# Tuning a minibinder against LppP, swap by swap

On the putative lipoprotein LppP from Mycobacterium tuberculosis, our minibinder covers a patch of beta strands and their neighbouring loops. The surface mixes hydrophobic side chains, charged groups and exposed backbone.

Target sequence: CAWKPPTTRPSPPNTCKDSDGPTADTVRQAIAAVPIVVPGSKWVEITRGHTRNCRLHWVQIIPTIASQSTPQQLLFFDRNIPLGSPTRNPKPYITVLPAGDDTVTVQYQWQIGSDQECCPTGIGTVRFHIGSDGKLEALGSIPHQ

Starting binder: SFAYLESYLTPEVIKIFKDIIKKNPGLEYSDYFRIFARKVRKNHPELSDFELKFLLALLRQRQ

Predicted structure:
Amino acid sequence: CAWKPPTTRPSPPNTCKDSDGPTADTVRQAIAAVPIVVPGSKWVEITRGHTRNCRLHWVQIIPTIASQSTPQQLLFFDRNIPLGSPTRNPKPYITVLPAGDDTVTVQYQWQIGSDQECCPTGIGTVRFHIGSDGKLEALGSIPHQ
Amino acid sequence: SFAYLESYLTPEVIKIFKDIIKKNPGLEYSDYFRIFARKVRKNHPELSDFELKFLLALLRQRQ
């Protein structure tokens, strides 16, 4: 058995256009700026999403050589303006939960004690939004940082 | 390890990927993934959403 993201409830209907999000060049440049953490590997986009108001976008990246516990990273965008990553270092077991109107809720998990790689028991969530200064802002503490 | 997913990069799956891109310019990722997952699962019903997302990522990288 391998770890896989928990099943989440269905998202609301999508009313955003592809042009509301970051361009391919913007995403490529943002990914290229993330330091390589797995030798011989590249960062690739595994999935992406956005808030229901179509403003805050995220791209989830994972190494091409990966396992269930391999560190991953999130990259946030205010439409086509990069906002960077929520954590300096990549973290394992990232799940982005269904979007709010203007917030993105991220679930982080981690192994505790004798946890097997498939089955981390550490868990916490944090919400992100675009703050009044236009920067990415966490609403609370990022778990297990 | 997800290395086993490279064996799913068959001509069939590659054609599905290329056809979706050609027929659907400007489609948002969530809709794009949904179409990809539906078509690939016809012959590969055992693949989870995560495996399909990783497979799609590998295909997009090779493009």

Every structure and outcome here is computed, so the verdicts reflect predicted interface scores, not measured affinities. Each trial alters the current lead, the best binder so far, and is compared with it.

## Trial 1: Y29W

Problem: What does a larger ring do in binder helix 3?

Solution: Y29W is far inferior by the score. Tyrosine hydrogen-bonds to the backbone of target I46 and rests against T47 and R48, whereas the tryptophan variant has no reliable placement. Added bulk or the lost hydroxyl may be responsible.

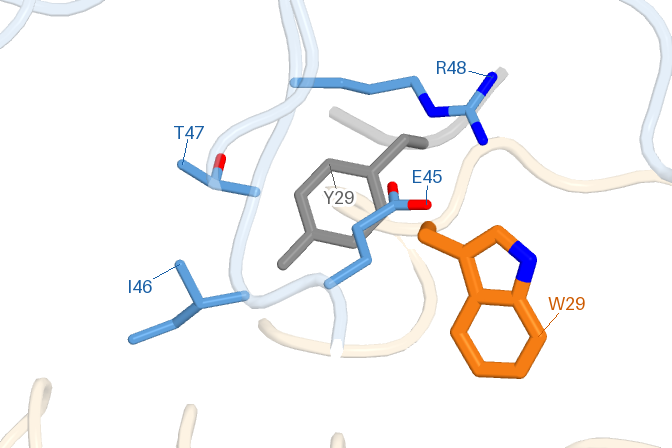
Y29W beside target I46, T47 and R48, with the old side chain gray, the new one orange and target residues blue. Dashes in these pictures mark polar contacts in a single prediction; the text follows the consensus of the predictions, so the two can differ.

## Trial 2: Y29G

Problem: What if that side chain is removed?

Solution: By the score, Y29G is also far inferior, and its docking is uncertain. Glycine can supply neither tyrosine's hydrogen bond nor its packing, and may loosen the helix.

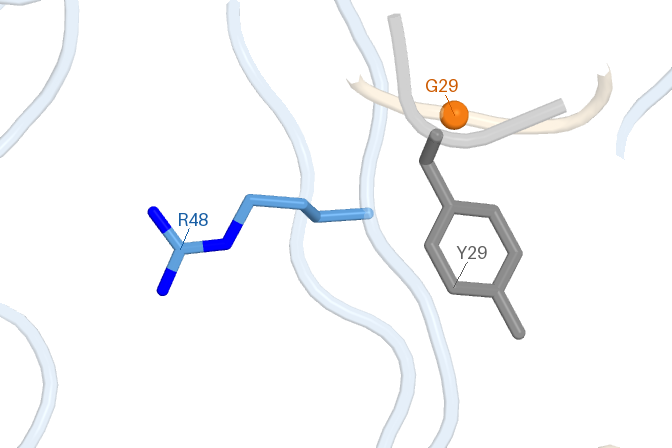
Y29G near target R48, with the old binder overlaid on the new pose.

## Trial 3: S30A and F54Y

Problem: How do alanine in helix 3 and tyrosine in helix 4 fare together?

Solution: The pair is inferior by the score. Binder S30 has no stable contact, while F54 lies against target I46, I62 and T64. A hydroxyl may suit that largely hydrophobic patch poorly, but the new pose is unreliable and neither swap is isolated.

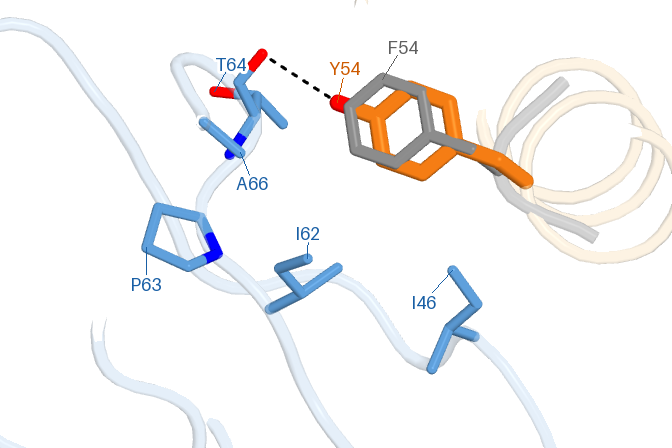
F54Y with target I46, I62 and T64.

## Trial 4: S1V and F2Q

Problem: What happens when the binder's opening loop changes?

Solution: The score rates this pair far inferior. Binder S1 only grazes target A66 and S67, but F2 packs against both and shares a backbone hydrogen bond with A66. Losing the ring could explain why the variant finds no convincing pose, though S1V may contribute.

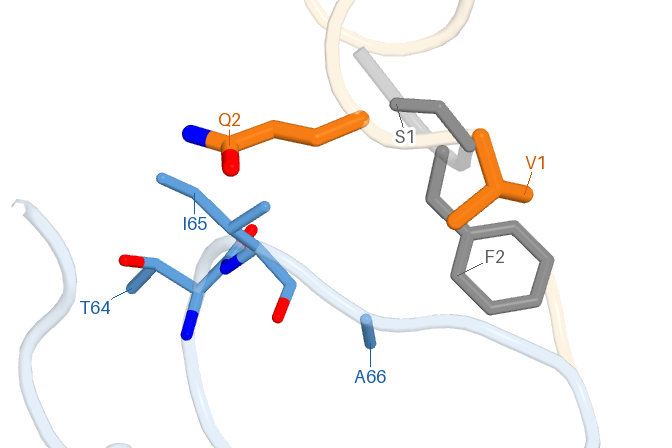
F2Q and S1V near target T64, I65 and A66, with the old binder overlaid on the new pose.

## Trial 5: E28D, Y29F and E51Q

Problem: What comes of shortening a loop acid, removing its neighbour's hydroxyl and neutralizing an acid in helix 4?

Solution: The trio is far inferior by the score, with no dependable pose. Aspartate may fall short of target N14 and H50, the hydrogen-bond partners of binder E28, while phenylalanine cannot keep tyrosine's bond to target I46. Binder E51 has no lasting contact to lose.

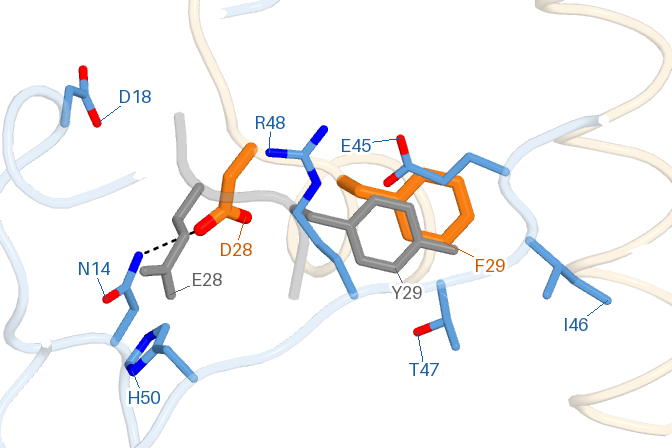
Y29F and E28D with target N14, I46, R48 and H50.

## Trial 6: F50M

Problem: How does a flexible chain compare with a ring in helix 4?

Solution: F50M proves far inferior by the score and cannot be placed confidently. Binder F50 only brushes target I46 and I62, so its contacts do not explain so large a drop.

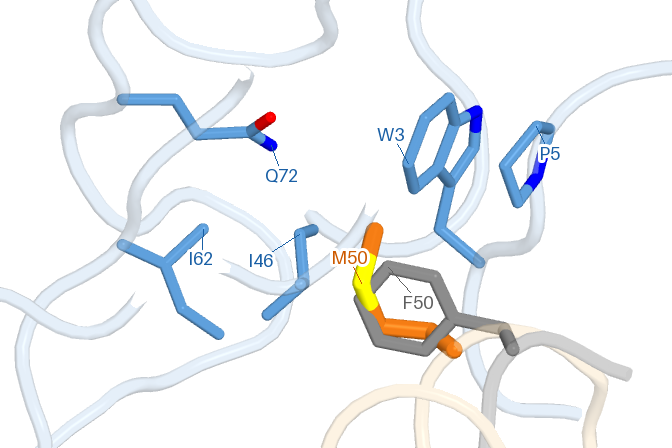
F50M with target P5, I46 and I62.

## Trial 7: E28Y, Y29F and Y32F

Problem: What about a tyrosine in the loop and two phenylalanines in helix 3?

Solution: This set is superior by the score and replaces the starting binder as the current lead. Where binder E28 hydrogen-bonds to target N14 and H50, Y28 packs against N14, R48, G49 and H50 and bonds to the G49 backbone. Binder F29 loses the bond to target I46 but stays against T47 and R48. Position 32 remains off the interface, and binder F50 settles onto target I46.

Tyrosine's broad ring and polar tip plausibly drive the gain, although the swaps are not separated.

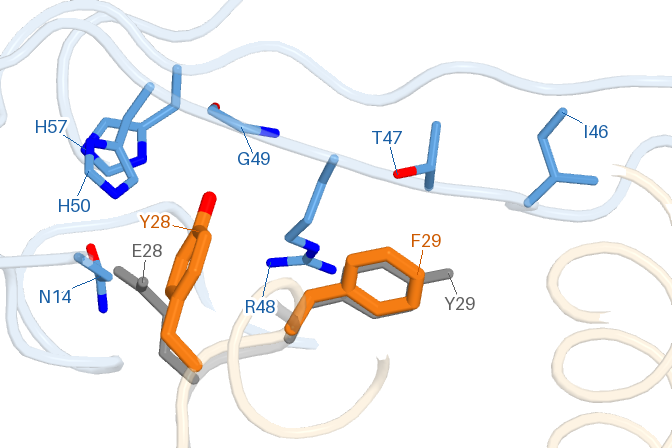
E28Y and Y29F with target N14, T47, R48, G49 and H50.

## Trial 8: R34Q

Problem: Does removing a positive charge from helix 3 matter?

Solution: R34Q is about level by the score and is not kept. Arginine's glancing touch on target S11 disappears, with small packing shifts elsewhere, suggesting a peripheral position.

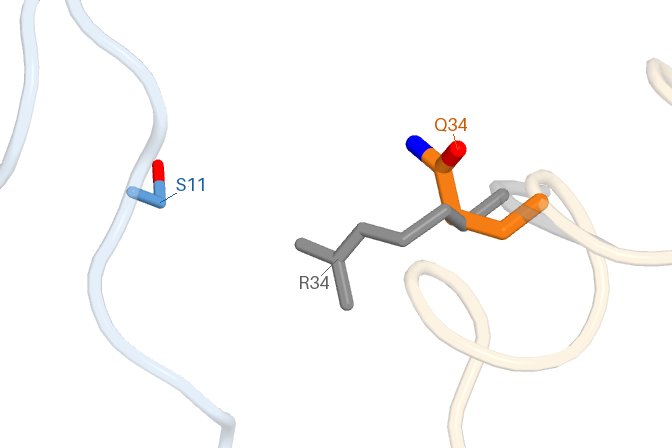
R34Q near target S11.

## Trial 9: F29E and Q61Y

Problem: What if helix 3 trades a ring for an acid while helix 4 gains a ring?

Solution: The score is roughly unchanged, so the current lead stays. Binder position 29 lets go of target T47 and R48, while position 61 extends its packing from target K42 to V44 and T64. Binder Y28 loses some packing but gains a hydrogen bond to target N14, as binder K53 does to target T47. Gains and losses may cancel.

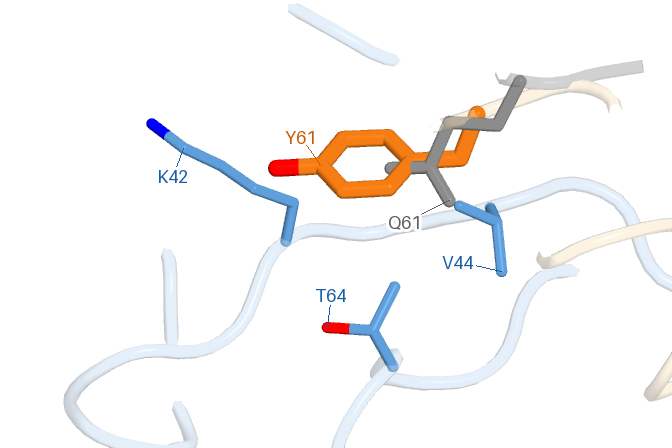
Q61Y with target K42, V44 and T64.

## Trial 10: N24H, Y28E and R60K

Problem: How does restoring the loop glutamate play out, alongside a loop histidine and a helix 4 lysine?

Solution: The combination is slightly inferior by the score. Binder E28 regains hydrogen bonds to target N14 and H50 and touches D18, but lacks tyrosine's contacts with R48 and G49. Position 24 stays out of contact and position 60 still skims target E45, making Y28E the likeliest cause.

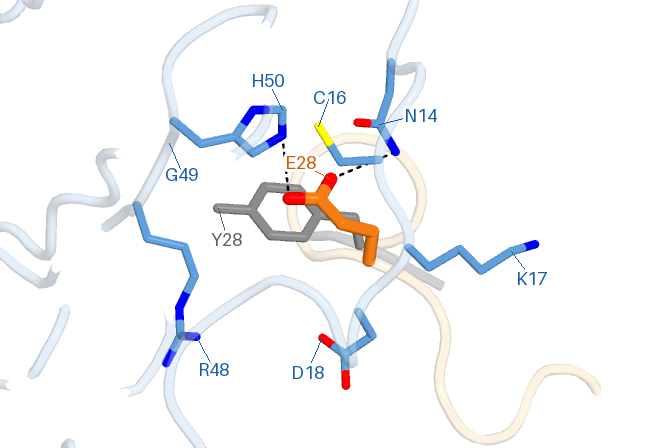
Y28E with target N14, D18, G49 and H50.

## Trial 11: Q61D

Problem: What does an acid do near the end of helix 4?

Solution: Q61D is superior by the score and joins the current lead. Glutamine simply leans on target K42, whereas aspartate packs against K42 and V44 and forms a salt bridge with K42. Pairing opposite charges probably explains the gain.

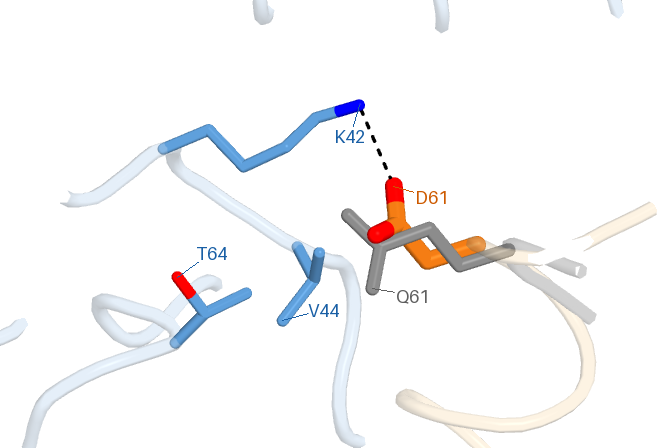
Q61D with target K42, V44 and T64.

## Trial 12: S1V and R60H

Problem: What follows from valine at the N-terminus and histidine in helix 4?

Solution: By the score, the result is far inferior, with no trustworthy pose. In the current lead, binder R60 forms a salt bridge with target E45, despite the like charge of nearby R48. Shorter, mostly neutral histidine is unlikely to replace it. However, S1V appears in both this drop and trial 4's, so it remains a suspect despite serine's faint contacts.

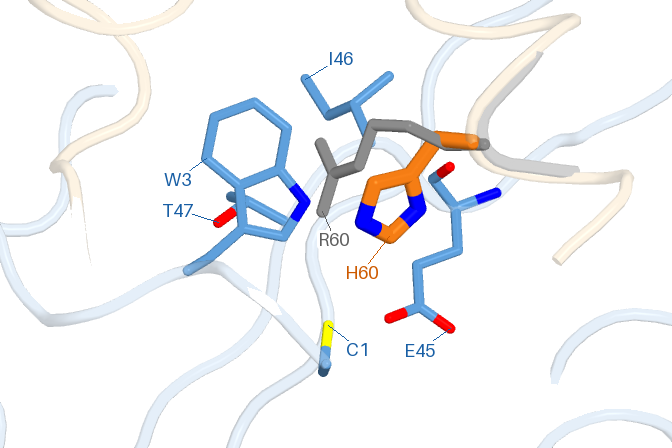
R60H near target E45, I46 and T47, with the old binder overlaid on the new pose.

## Trial 13: I21K and L55I

Problem: What do lysine in helix 2 and isoleucine in helix 4 change?

Solution: Together they are superior by the score, and both carry forward. Neither position steadily touches the target before or after, so the contacts leave this gain unexplained.

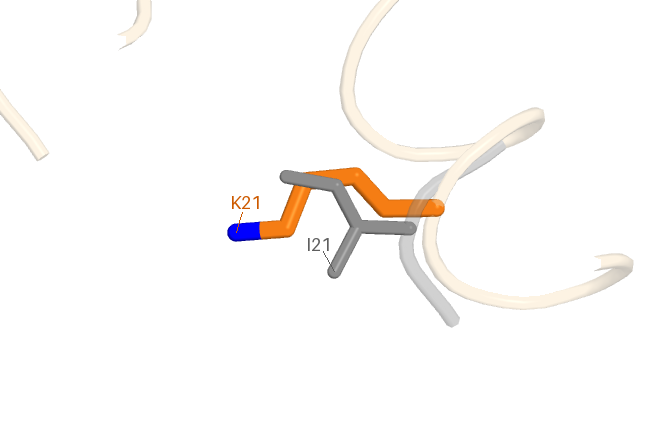
I21K, with no target residue close enough to draw.

## Trial 14: F29H

Problem: How does a more polar ring fare in helix 3?

Solution: F29H roughly ties by the score and is not adopted. Histidine keeps phenylalanine's contact with target R48 but loses T47. Binder Y28 trades some packing for a hydrogen bond to target H50. Position 29 seems more forgiving than at the start, perhaps because Y28 now anchors this region.

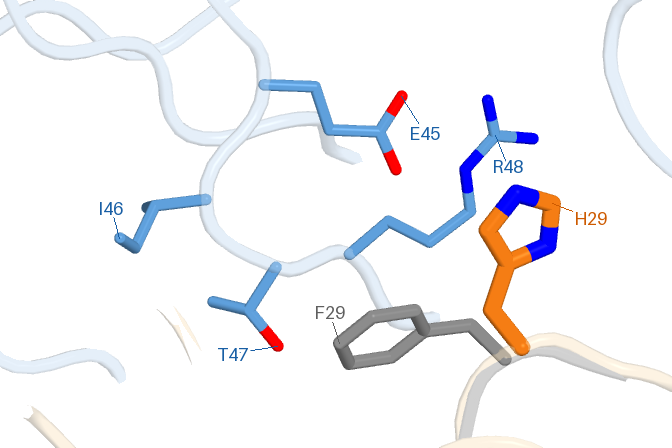
F29H with target I46, T47 and R48.

## What LppP wants from a binder

The best design comes from trial 13 and carries I21K, E28Y, Y29F, Y32F, L55I and Q61D. It is far superior to the start by the score, with a moderately confident predicted interface.

Final binder: SFAYLESYLTPEVIKIFKDIKKKNPGLYFSDFFRIFARKVRKNHPELSDFELKFILALLRDRQ

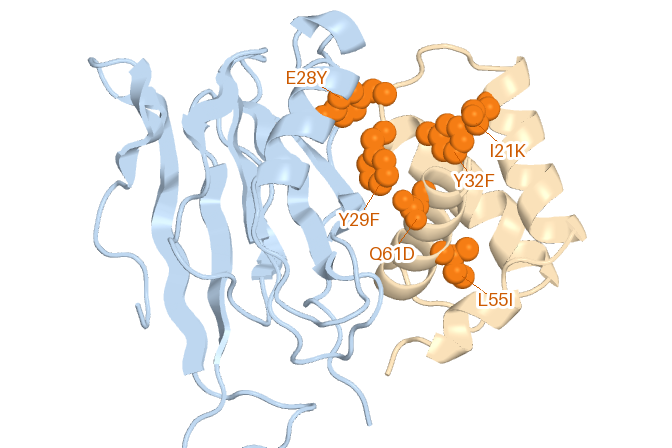
The final complex, with the target pale blue, the binder pale orange and changed side chains as orange spheres.

The predictions favor a hydrophobic centre, with binder F54 on target I46, I62 and T64, binder F50 on target P5 and I62, and binder K53 and A57 along the target strand spanning V44 to T47. Around it, they favor rings: binder F2 against the target's A66 loop and binder Y28 against target N14, R48 and H50. Binder F29 covers target T47 and R48, though histidine serves about equally in the final design. Charges fare best when complementary, with binder D61 facing target K42 and binder R60 facing target E45.

The predictions argue against methionine at binder position 50 and, at least in the starting binder, tryptophan or glycine at 29. S1V, F2Q, E28D, F54Y and R60H also warrant caution, although each is tested only alongside other swaps.